# Supplementary Note: Mutational Analysis of an Antibody Fv Directed at a Spirosoma Response Regulator

Phe21 was the most distinctive residue of the site: an aromatic side chain on a target helix, following an acidic stretch that included Asp16, Asp18 and Asp19. The target was a response regulator from Spirosoma, and the binder was an antibody Fv. Structures and binding effects alike were computed, not measured; plausible as they may be, they remain predictions.

Target sequence: MKVPAGSQTIVYIDSDHDDHFLIGTLFNEIAPERPVRYFSSAEPALAYLRQSEQQPFIILCEVMLRGMSGLELRETIQADEQLVKRCIPFIFMSNPVTQHLIEKAFGLTVQGFFEKSASRQQQKQELELIFKYWQTSYHPNRT

Starting Fv, heavy and light chains: VH: QVQLVQSGAEVKKPGSSVKVSCKASGGNFRKFAISWVRQAPGQGLEWMGSIALRWDYINYAQKFQGRVTITADESTSTAYMELSSLRSEDTAVYYCARIRHLYFDHWGQGTLVTVSS VL: DIQMTQSPSSVSASVGDRVTITCRASQGIYYQLNWYQQKPGKAPKLLIYAADELESGVPSRFSGSGSGTDFTLTISSLQPEDFATYYCQQMYYLATFGQGTKVEIK

The two are predicted to dock like this:
Amino acid sequence: MKVPAGSQTIVYIDSDHDDHFLIGTLFNEIAPERPVRYFSSAEPALAYLRQSEQQPFIILCEVMLRGMSGLELRETIQADEQLVKRCIPFIFMSNPVTQHLIEKAFGLTVQGFFEKSASRQQQKQELELIFKYWQTSYHPNRT
Amino acid sequence: QVQLVQSGAEVKKPGSSVKVSCKASGGNFRKFAISWVRQAPGQGLEWMGSIALRWDYINYAQKFQGRVTITADESTSTAYMELSSLRSEDTAVYYCARIRHLYFDHWGQGTLVTVSS
Amino acid sequence: DIQMTQSPSSVSASVGDRVTITCRASQGIYYQLNWYQQKPGKAPKLLIYAADELESGVPSRFSGSGSGTDFTLTISSLQPEDFATYYCQQMYYLATFGQGTKVEIK
């Protein structure tokens, strides 16, 4: 399998370990060429982002995490001069979805906010849309 | 605390089928993913297939495609593995295991299935 | 399916020895490689996940390394309770186990 040049890794952050396995089956169908880094909390994910020399393709993050929340993680990234200039797409995938959470997330300039679906097919379609957009669009994280 | 308890040992004739049960307790069974792994006497571990209950998503190892059927019953919190057209080389201990994250974190005690004429 | 090949098939070692077990995948699996320990008559037990992450409660003498196709499990100072069979497992696509490595105390 040929791996495209540039940013390749999916970073998936969710305290629900059952969601790691489930979402992973979709990543294998949609983007089998992309490695995935799974995190159950924000702190290890942040350490990974600070240490990684390769730019991730995308960050998909749950809002409700144990410890530091997804919103607090995004705040931390935005306050870190070295991380923010890497321009990694940061997208929330969450339940519940409220107007308040959406407003807070976009106030932190995230690149999207999507509801987790109970339907595998709907979740697949949502991920396909997200991945197609970022694979196709010109953006600073694409080299 | 998650616990997986399997059905008892079975003796089967060649050409028949066996259905092994795996009852889960502790935790939300609807969110479980369950794998089946067998181990012939003196041999290594062999993955057979998995079911993720939330999406009714099932995968089988290529070797067992067509002979294995994995199902689950939410009302009894029980997963099942049925292996058909049994041969003597199917004699093994059959384990169920829960997938958490990207590994198998809890295992059943194993079920010995002996296939002999 | 992805084939996993372990080496050696068995090793005889003394208490205190350093033991190294290798595992090779038939294609790249990045870091999605687990190690299990199995003692006779028991179900397997997870030792290491994601190539190098030590499971809670596992002694620090166990360590894992590698990425891509080549992976290593190391026991830095073998103890009597480490007499067991060790299996690698990929979880990149479906699941596949290596054939196992039996560690015997001399």

Residues were numbered sequentially along each chain, not by an antibody scheme. In the starting model, the heavy chain covered the helix bearing Phe21, while the light chain reached the loop around Pro32 to Pro35. Each candidate was compared with the baseline, the best design up to that point.

## 1. Heavy Tyr57Glu and Arg100Ala

Heavy Tyr57 (CDR-H2) lay against target Thr25 and Arg120. Heavy Arg100 (CDR-H3) packed against and hydrogen-bonded to His17. Should both mutations be made, recognition of the target was predicted to improve, and the pair became the baseline. Glu57 formed a salt bridge with Arg120, and Ala100 still contacted His17. Heavy Arg98 also gained a salt bridge with Asp18, and Lys31 one with Asp19. Opposite charges at Glu57 and Arg120 probably helped, although the two mutations were not separated.

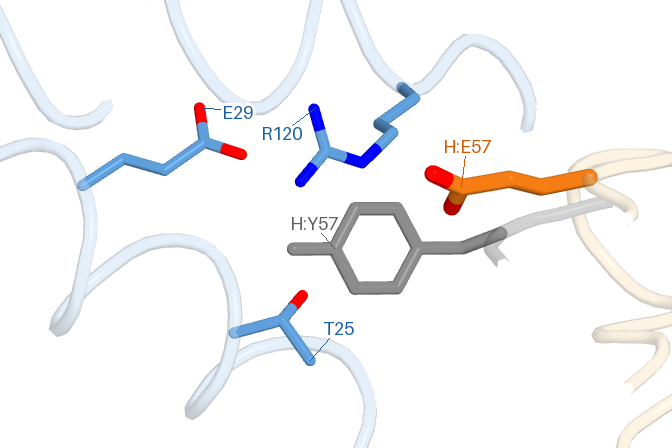
Close-up of heavy Tyr57Glu, with the old side chain in gray, the new one in orange and target residues Thr25, Glu29 and Arg120 in blue. Here and below, any dashes link polar atoms that lie close in one sampled model; a bond that most other predictions lack is treated as absent in the text.

## 2. Heavy Arg98Gly, Ile99Asp, Ala100Gln and Leu102His

These mutations all fell in CDR-H3. Arg98 paired with target Asp18, Ile99 covered Phe21, Ala100 met His17 and Leu102 rested on Tyr38. Against the target, the quadruple mutant was predicted to perform far worse than the baseline, which was retained. The mutant could not be placed reliably, so no new contacts could be read. Losing the positive charge opposite Asp18 and the apolar cover over Phe21 may have contributed.

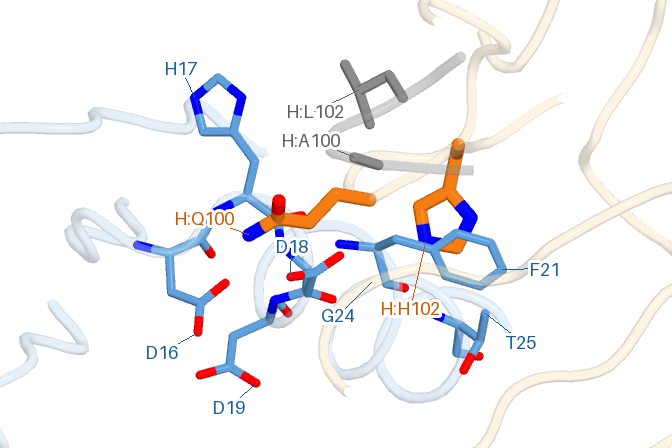
Close-up of heavy Leu102His and Ala100Gln, laid onto the earlier design's pose, with target residues including His17, Asp18 and Phe21.

## 3. Light Tyr92Lys

Light Tyr92 (CDR-L3) packed against target Asn28 and Pro32, and its backbone hydrogen-bonded to Asn28. The binder was altered by this single mutation, and its predicted grip on the target was thereby greatly loosened; the baseline stood. No dependable placement was obtained. Lysine lacks the tyrosine ring, but without a trustworthy model the size of the drop remained unexplained.

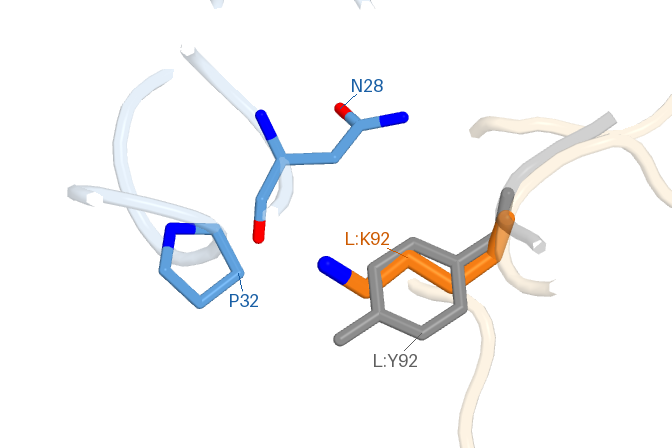
Close-up of light Tyr92Lys, laid onto the earlier design's pose, with target residues Asn28 and Pro32.

## 4. Heavy Lys31Ile and Ile99Leu, light Tyr92Asp

Heavy Lys31 (CDR-H1) formed salt bridges with target Asp16 and Asp19 and lay along Asp18. Heavy Ile99 covered Phe21, and light Tyr92 engaged Asn28 and Pro32. Modeling suggested that, upon these mutations, the binder lost much of its affinity for the target, and the baseline was kept. The new contacts could not be resolved. Isoleucine cannot replace lysine's charge beside the aspartates, a likely but unisolated factor.

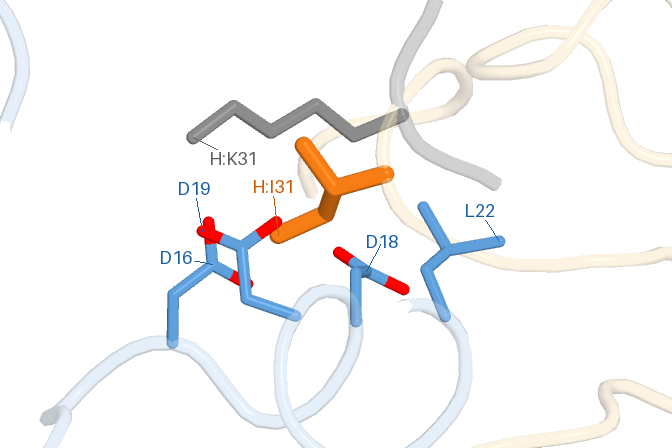
Close-up of heavy Lys31Ile, laid onto the earlier design's pose, with target residues Asp16, Asp18, Asp19 and Leu22.

## 5. Light Tyr30Phe

Light Tyr30 (CDR-L1) packed against target Pro32 and Glu33. Should this mutation be made, recognition was predicted to continue essentially unaltered, and the baseline was not replaced. Phe30 kept both contacts. The lost hydroxyl had made no hydrogen bond in the baseline model, which probably explains the small effect.

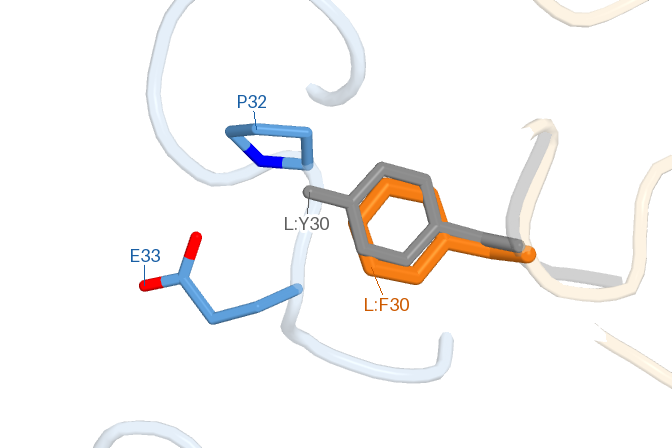
Close-up of light Tyr30Phe, with target residues Pro32 and Glu33.

## 6. Light Met91Phe and Tyr92Ser

Both positions lay in CDR-L3. Met91 rested on target Phe21, while Tyr92 packed against Asn28 and Pro32 and held Asn28 through a backbone hydrogen bond. Against the target, the double mutant was predicted to perform worse than the baseline, which was retained. Phe91 preserved its contact, but Ser92 made only slight contact with Phe21 and Asn28, and its backbone hydrogen bond disappeared. Heavy His101 also moved off Tyr38. Serine's smaller surface may have been a cause.

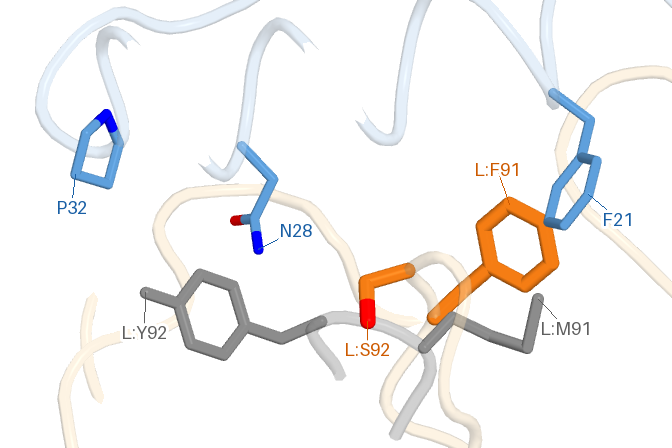
Close-up of light Tyr92Ser and Met91Phe, with target residues Phe21, Asn28 and Pro32.

## 7. Heavy Phe32Leu, Arg54Leu and Arg98Lys

Heavy Phe32 (CDR-H1) only grazed target Asp18. Arg54 (CDR-H2) formed a salt bridge with Asp19, packed against Leu22 and hydrogen-bonded to the Ser117 backbone. Arg98 paired with Asp18. The binder was altered at all three positions, and its predicted grip was thereby greatly loosened; the baseline stood. The interface could not be modeled with confidence. Leucine at position 54 removed a charge that had faced Asp19, a possible contributor.

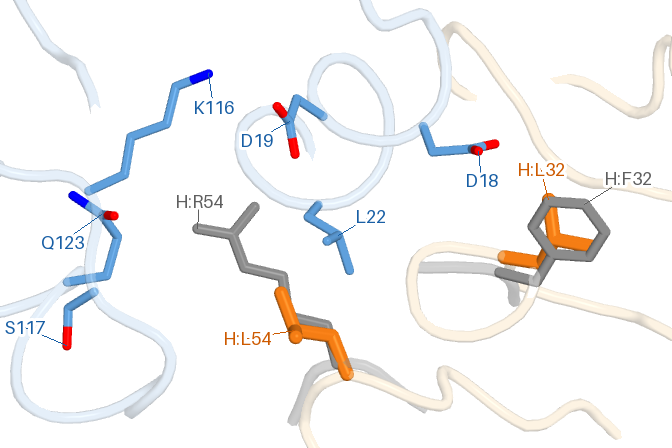
Close-up of heavy Arg54Leu and Phe32Leu, with target residues including Asp18, Asp19, Leu22 and Ser117.

## 8. Light Tyr30Leu

Light Tyr30 again packed against target Pro32 and Glu33. Modeling suggested that, upon this mutation, the binder gained affinity for the target, and Leu30 entered the baseline. Leu30 itself made only light contact with Pro32, Glu33, Arg34 and Pro35. Elsewhere, the side chain of light Tyr92 gained a hydrogen bond to the Pro32 backbone, which may have mattered more than the leucine's own contacts.

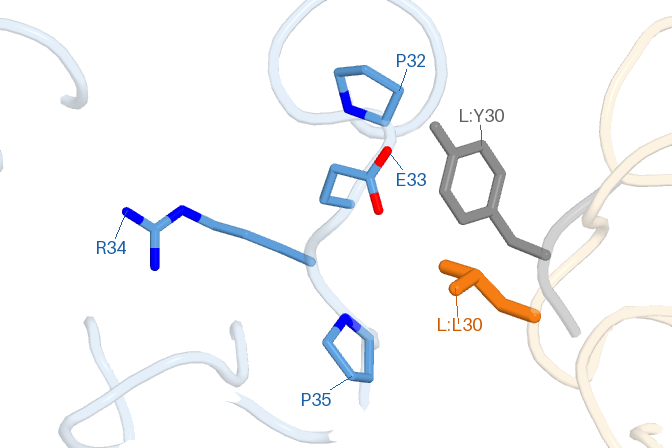
Close-up of light Tyr30Leu, with target residues Pro32, Glu33, Arg34 and Pro35.

## 9. Heavy Trp55Leu and light Tyr92Ser

Heavy Trp55 (CDR-H2) spanned target Leu22, Leu26, Ala118, Ser119, Arg120 and Gln123, and hydrogen-bonded to the Ser117 backbone. Light Tyr92 held Asn28 and the Pro32 backbone. Should both mutations be made, recognition was predicted to deteriorate sharply, and the baseline was unchanged. No reliable new contacts emerged. Leucine is smaller than tryptophan and cannot hydrogen-bond through its side chain, a plausible part of the loss.

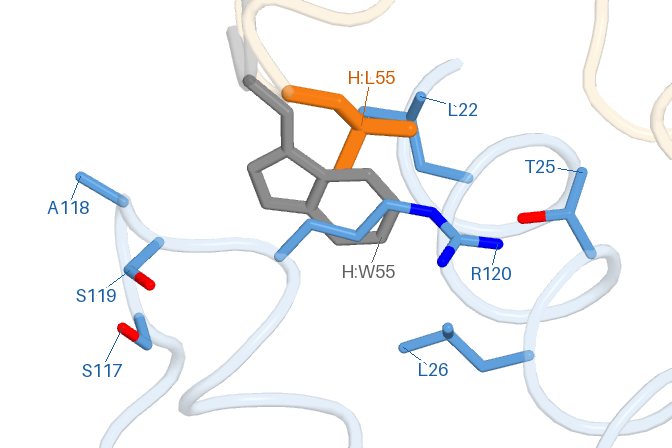
Close-up of heavy Trp55Leu, laid onto the earlier design's pose, with target residues including Leu22, Leu26, Ala118 and Arg120.

## 10. Heavy Ala52Ile and Leu102Thr, light Tyr92Lys and Ala95Ile

Heavy Ala52 (CDR-H2) just reached target Leu22, and heavy Leu102 rested on Tyr38. Light Tyr92 bonded to Asn28 and the Pro32 backbone, whereas light Ala95 had no lasting contact. Against the target, the quadruple mutant was predicted to perform better than the baseline and replaced it. Ile52 covered Phe21, Thr102 stayed on Tyr38, and Lys92 hydrogen-bonded to Asn28 and the Pro32 backbone; Ile95 touched nothing steadily. Heavy Trp55 gained hydrogen bonds to Thr25 and the Leu22 backbone, while Arg54 lost its salt bridge with Asp19. Added apolar cover over Phe21 probably helped. Tyr92Lys had fared poorly alone in candidate 3, so its effect appeared to depend on context.

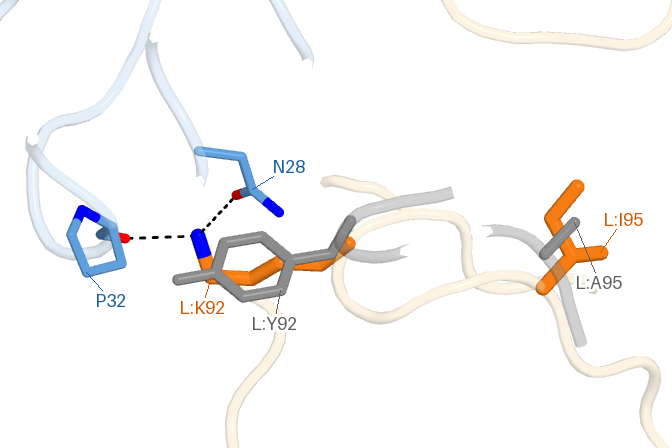
Close-up of light Tyr92Lys and Ala95Ile, with target residues Asn28 and Pro32.

## 11. Heavy Lys31Arg and Phe32Leu, light Leu30Tyr

Heavy Lys31 bridged target Asp16 and Asp19 and lay along Asp18, which Phe32 grazed. Light Leu30 packed against Glu33. The binder was altered by this triple mutation, and its predicted grip was thereby greatly loosened; the baseline stood. Arg31 kept both salt bridges but lost Asp18, Leu32 made no steady contact, and Tyr30 added a hydrogen bond to the Glu33 backbone. With most contacts preserved, the model did not explain so large a drop.

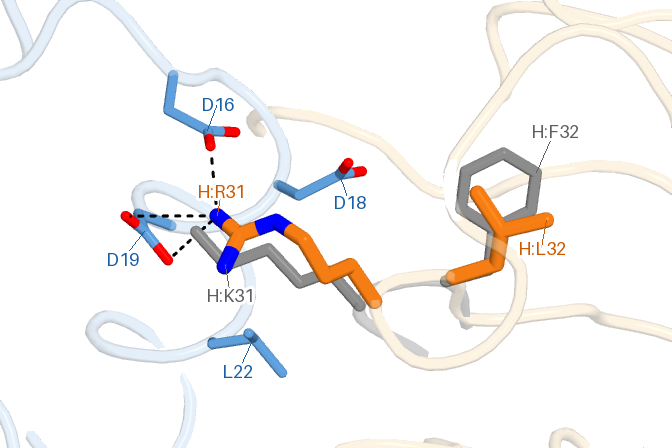
Close-up of heavy Lys31Arg and Phe32Leu, with target residues Asp16, Asp18, Asp19 and Leu22.

## 12. Heavy Phe32Ile and Ile99Val, light Leu30Phe and Lys92Glu

Heavy Phe32 grazed target Asp18, and heavy Ile99 covered Phe21. Light Leu30 met Glu33, and light Lys92 bonded to Asn28 and the Pro32 backbone. Modeling suggested that, upon these mutations, the binder lost much of its affinity for the target, and the baseline was kept. Val99 still covered Phe21 and Phe30 reached Pro32 and Glu33, but Ile32 had no steady contact. Glu92 retained only its backbone hydrogen bond to Asn28; losing the lysine side chain's bonds may have contributed.

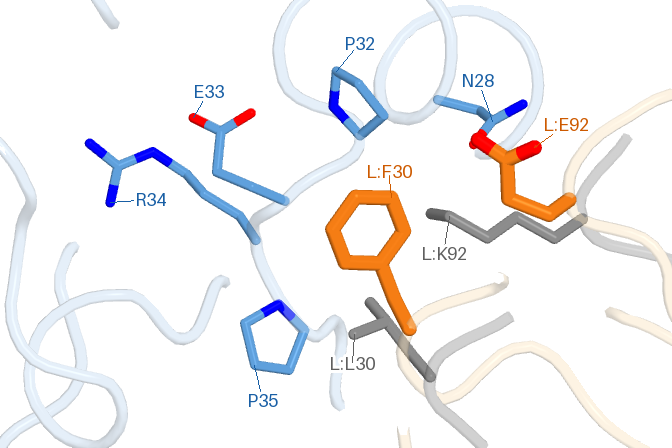
Close-up of light Leu30Phe and Lys92Glu, with target residues including Asn28, Pro32 and Glu33.

## 13. Heavy His101Lys and light Leu30His

Heavy His101 (CDR-H3) shared a backbone-to-backbone hydrogen bond with target His17 and packed against His17, His20 and Tyr38. Light Leu30 met Glu33. Should both mutations be made, recognition was predicted to deteriorate sharply, and the baseline remained. Lys101 kept the backbone bond and both histidine contacts but lost Tyr38. His30 gained contacts with Glu33, Arg34 and Pro35. Loss of the aromatic ring beside Tyr38 was a possible cause.

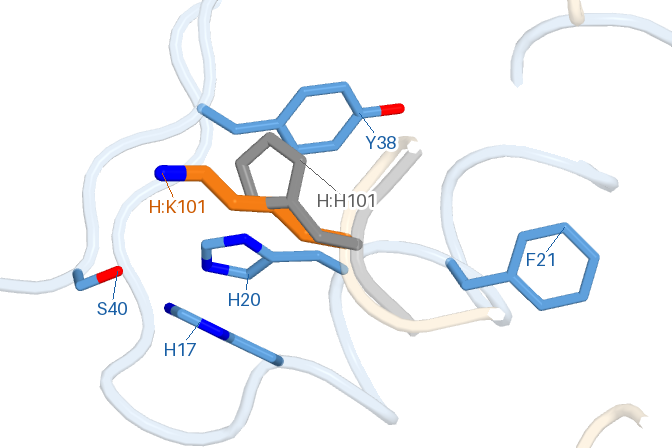
Close-up of heavy His101Lys, with target residues including His17, His20 and Tyr38.

## 14. Heavy Ile52Trp and light Leu30Thr

Heavy Ile52 covered target Phe21, and light Leu30 packed against Glu33. Against the target, the double mutant was predicted to perform far worse than the baseline, which was retained. Its contacts could not be assigned with confidence. Tryptophan is much bulkier than isoleucine and may not have fitted beside Phe21.

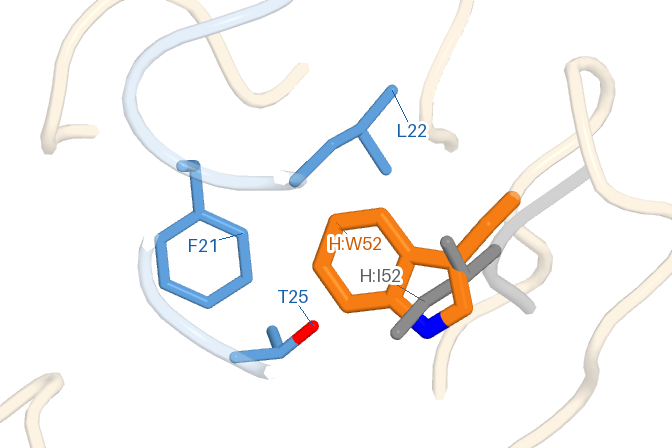
Close-up of heavy Ile52Trp, with target residues Phe21, Leu22 and Thr25.

## 15. Heavy Arg30Ser, light Tyr31Thr and Gln32Asn

Heavy Arg30 (CDR-H1) had no steady target contact. In CDR-L1, light Tyr31 packed against target Pro35 and Val36 and hydrogen-bonded to the Val36 backbone, while Gln32 only brushed Asn28. The binder was altered at these three positions, and its predicted grip was thereby tightened; the triple mutant became the baseline. None of the new residues made a steady contact, so the interface did not explain the gain.

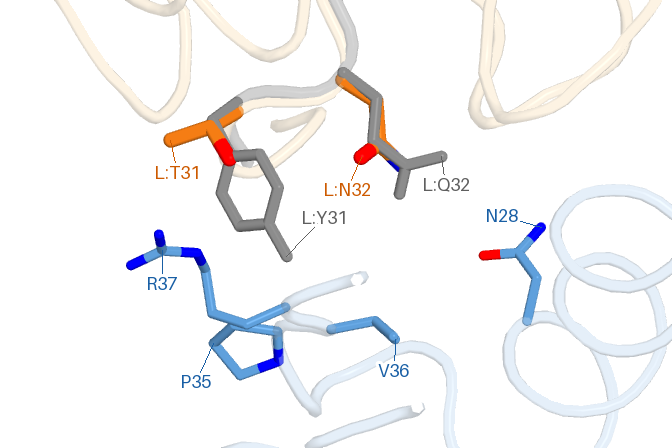
Close-up of light Tyr31Thr and Gln32Asn, with target residues Asn28, Pro35, Val36 and Arg37.

## 16. Heavy Asn28Met, Ile52Glu and Ala100Asp, light Lys92Arg

Heavy Asn28 (CDR-H1) skimmed target Asp18, Ile52 covered Phe21 and Ala100 met His17. Light Lys92 bonded to Asn28 and the Pro32 backbone. Modeling suggested that, upon these mutations, the binder lost much of its affinity for the target, and the baseline was kept. No trustworthy new contacts were available. Replacing apolar Ile52 with charged glutamate beside Phe21 was probably unfavorable, though not isolated.

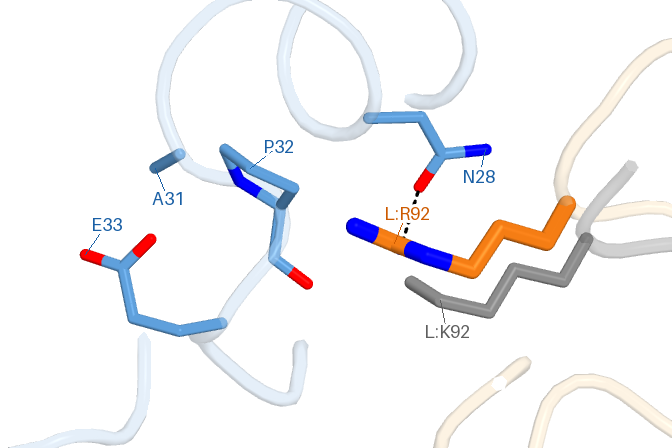
Close-up of light Lys92Arg, with target residues Asn28, Ala31, Pro32 and Glu33.

## 17. Heavy Asn28Thr

Heavy Asn28 made only marginal contact with target Asp18. Should this mutation be made, recognition was predicted to continue essentially unaltered, and the baseline was not replaced. Thr28 made the same marginal contact, consistent with exchanging one small polar residue for another.

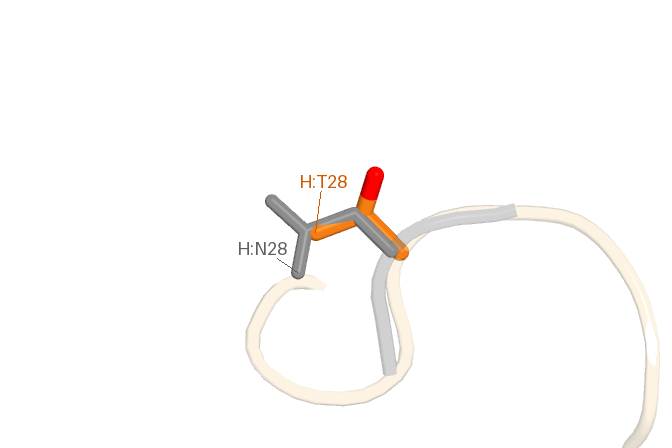
Close-up of heavy Asn28Thr; no target residue is close enough to be drawn.

## Overall best design

The best design was candidate 15, predicted to bind far better than the starting Fv.

Best Fv, heavy and light chains: VH: QVQLVQSGAEVKKPGSSVKVSCKASGGNFSKFAISWVRQAPGQGLEWMGSIILRWDEINYAQKFQGRVTITADESTSTAYMELSSLRSEDTAVYYCARIAHTYFDHWGQGTLVTVSS VL: DIQMTQSPSSVSASVGDRVTITCRASQGILTNLNWYQQKPGKAPKLLIYAADELESGVPSRFSGSGSGTDFTLTISSLQPEDFATYYCQQMKYLITFGQGTKVEIK

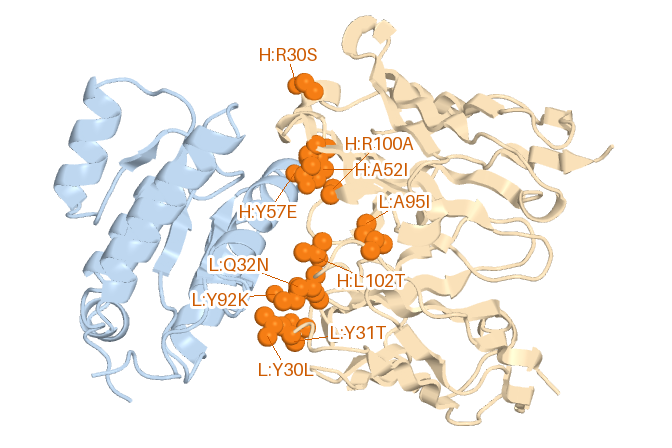
The whole final complex, with the target in pale blue, the binder in pale orange and side chains that differ from the start as orange spheres.

## What this target wanted from a binder

The predictions favored positive charge facing the acidic stretch: heavy Lys31 toward Asp16 and Asp19, and heavy Arg98 toward Asp18. Heavy Arg54 was best left in place, although its salt bridge was absent from the best model. Heavy Glu57 supplied the opposite charge for Arg120.

Around Phe21, the predictions favored medium-sized apolar side chains at heavy 52 and 99; tryptophan or glutamate at 52 and aspartate at 99 appeared only in losing combinations. Broad, aromatic Trp55 and His101 were worth keeping, as was small Ala100 beside His17.

On the light chain, leucine at position 30 was favored over tyrosine by a direct comparison, whereas phenylalanine merely matched tyrosine. Position 92 depended on context: lysine failed alone but belonged to a later improvement, while serine, aspartate, glutamate and arginine occurred only in losing combinations. Light positions 31 and 32 needed no steady contact.

Most losses involved several mutations, so these preferences remain provisional. The predictions favored preserving the charged and aromatic anchors, and testing changes singly wherever cause matters.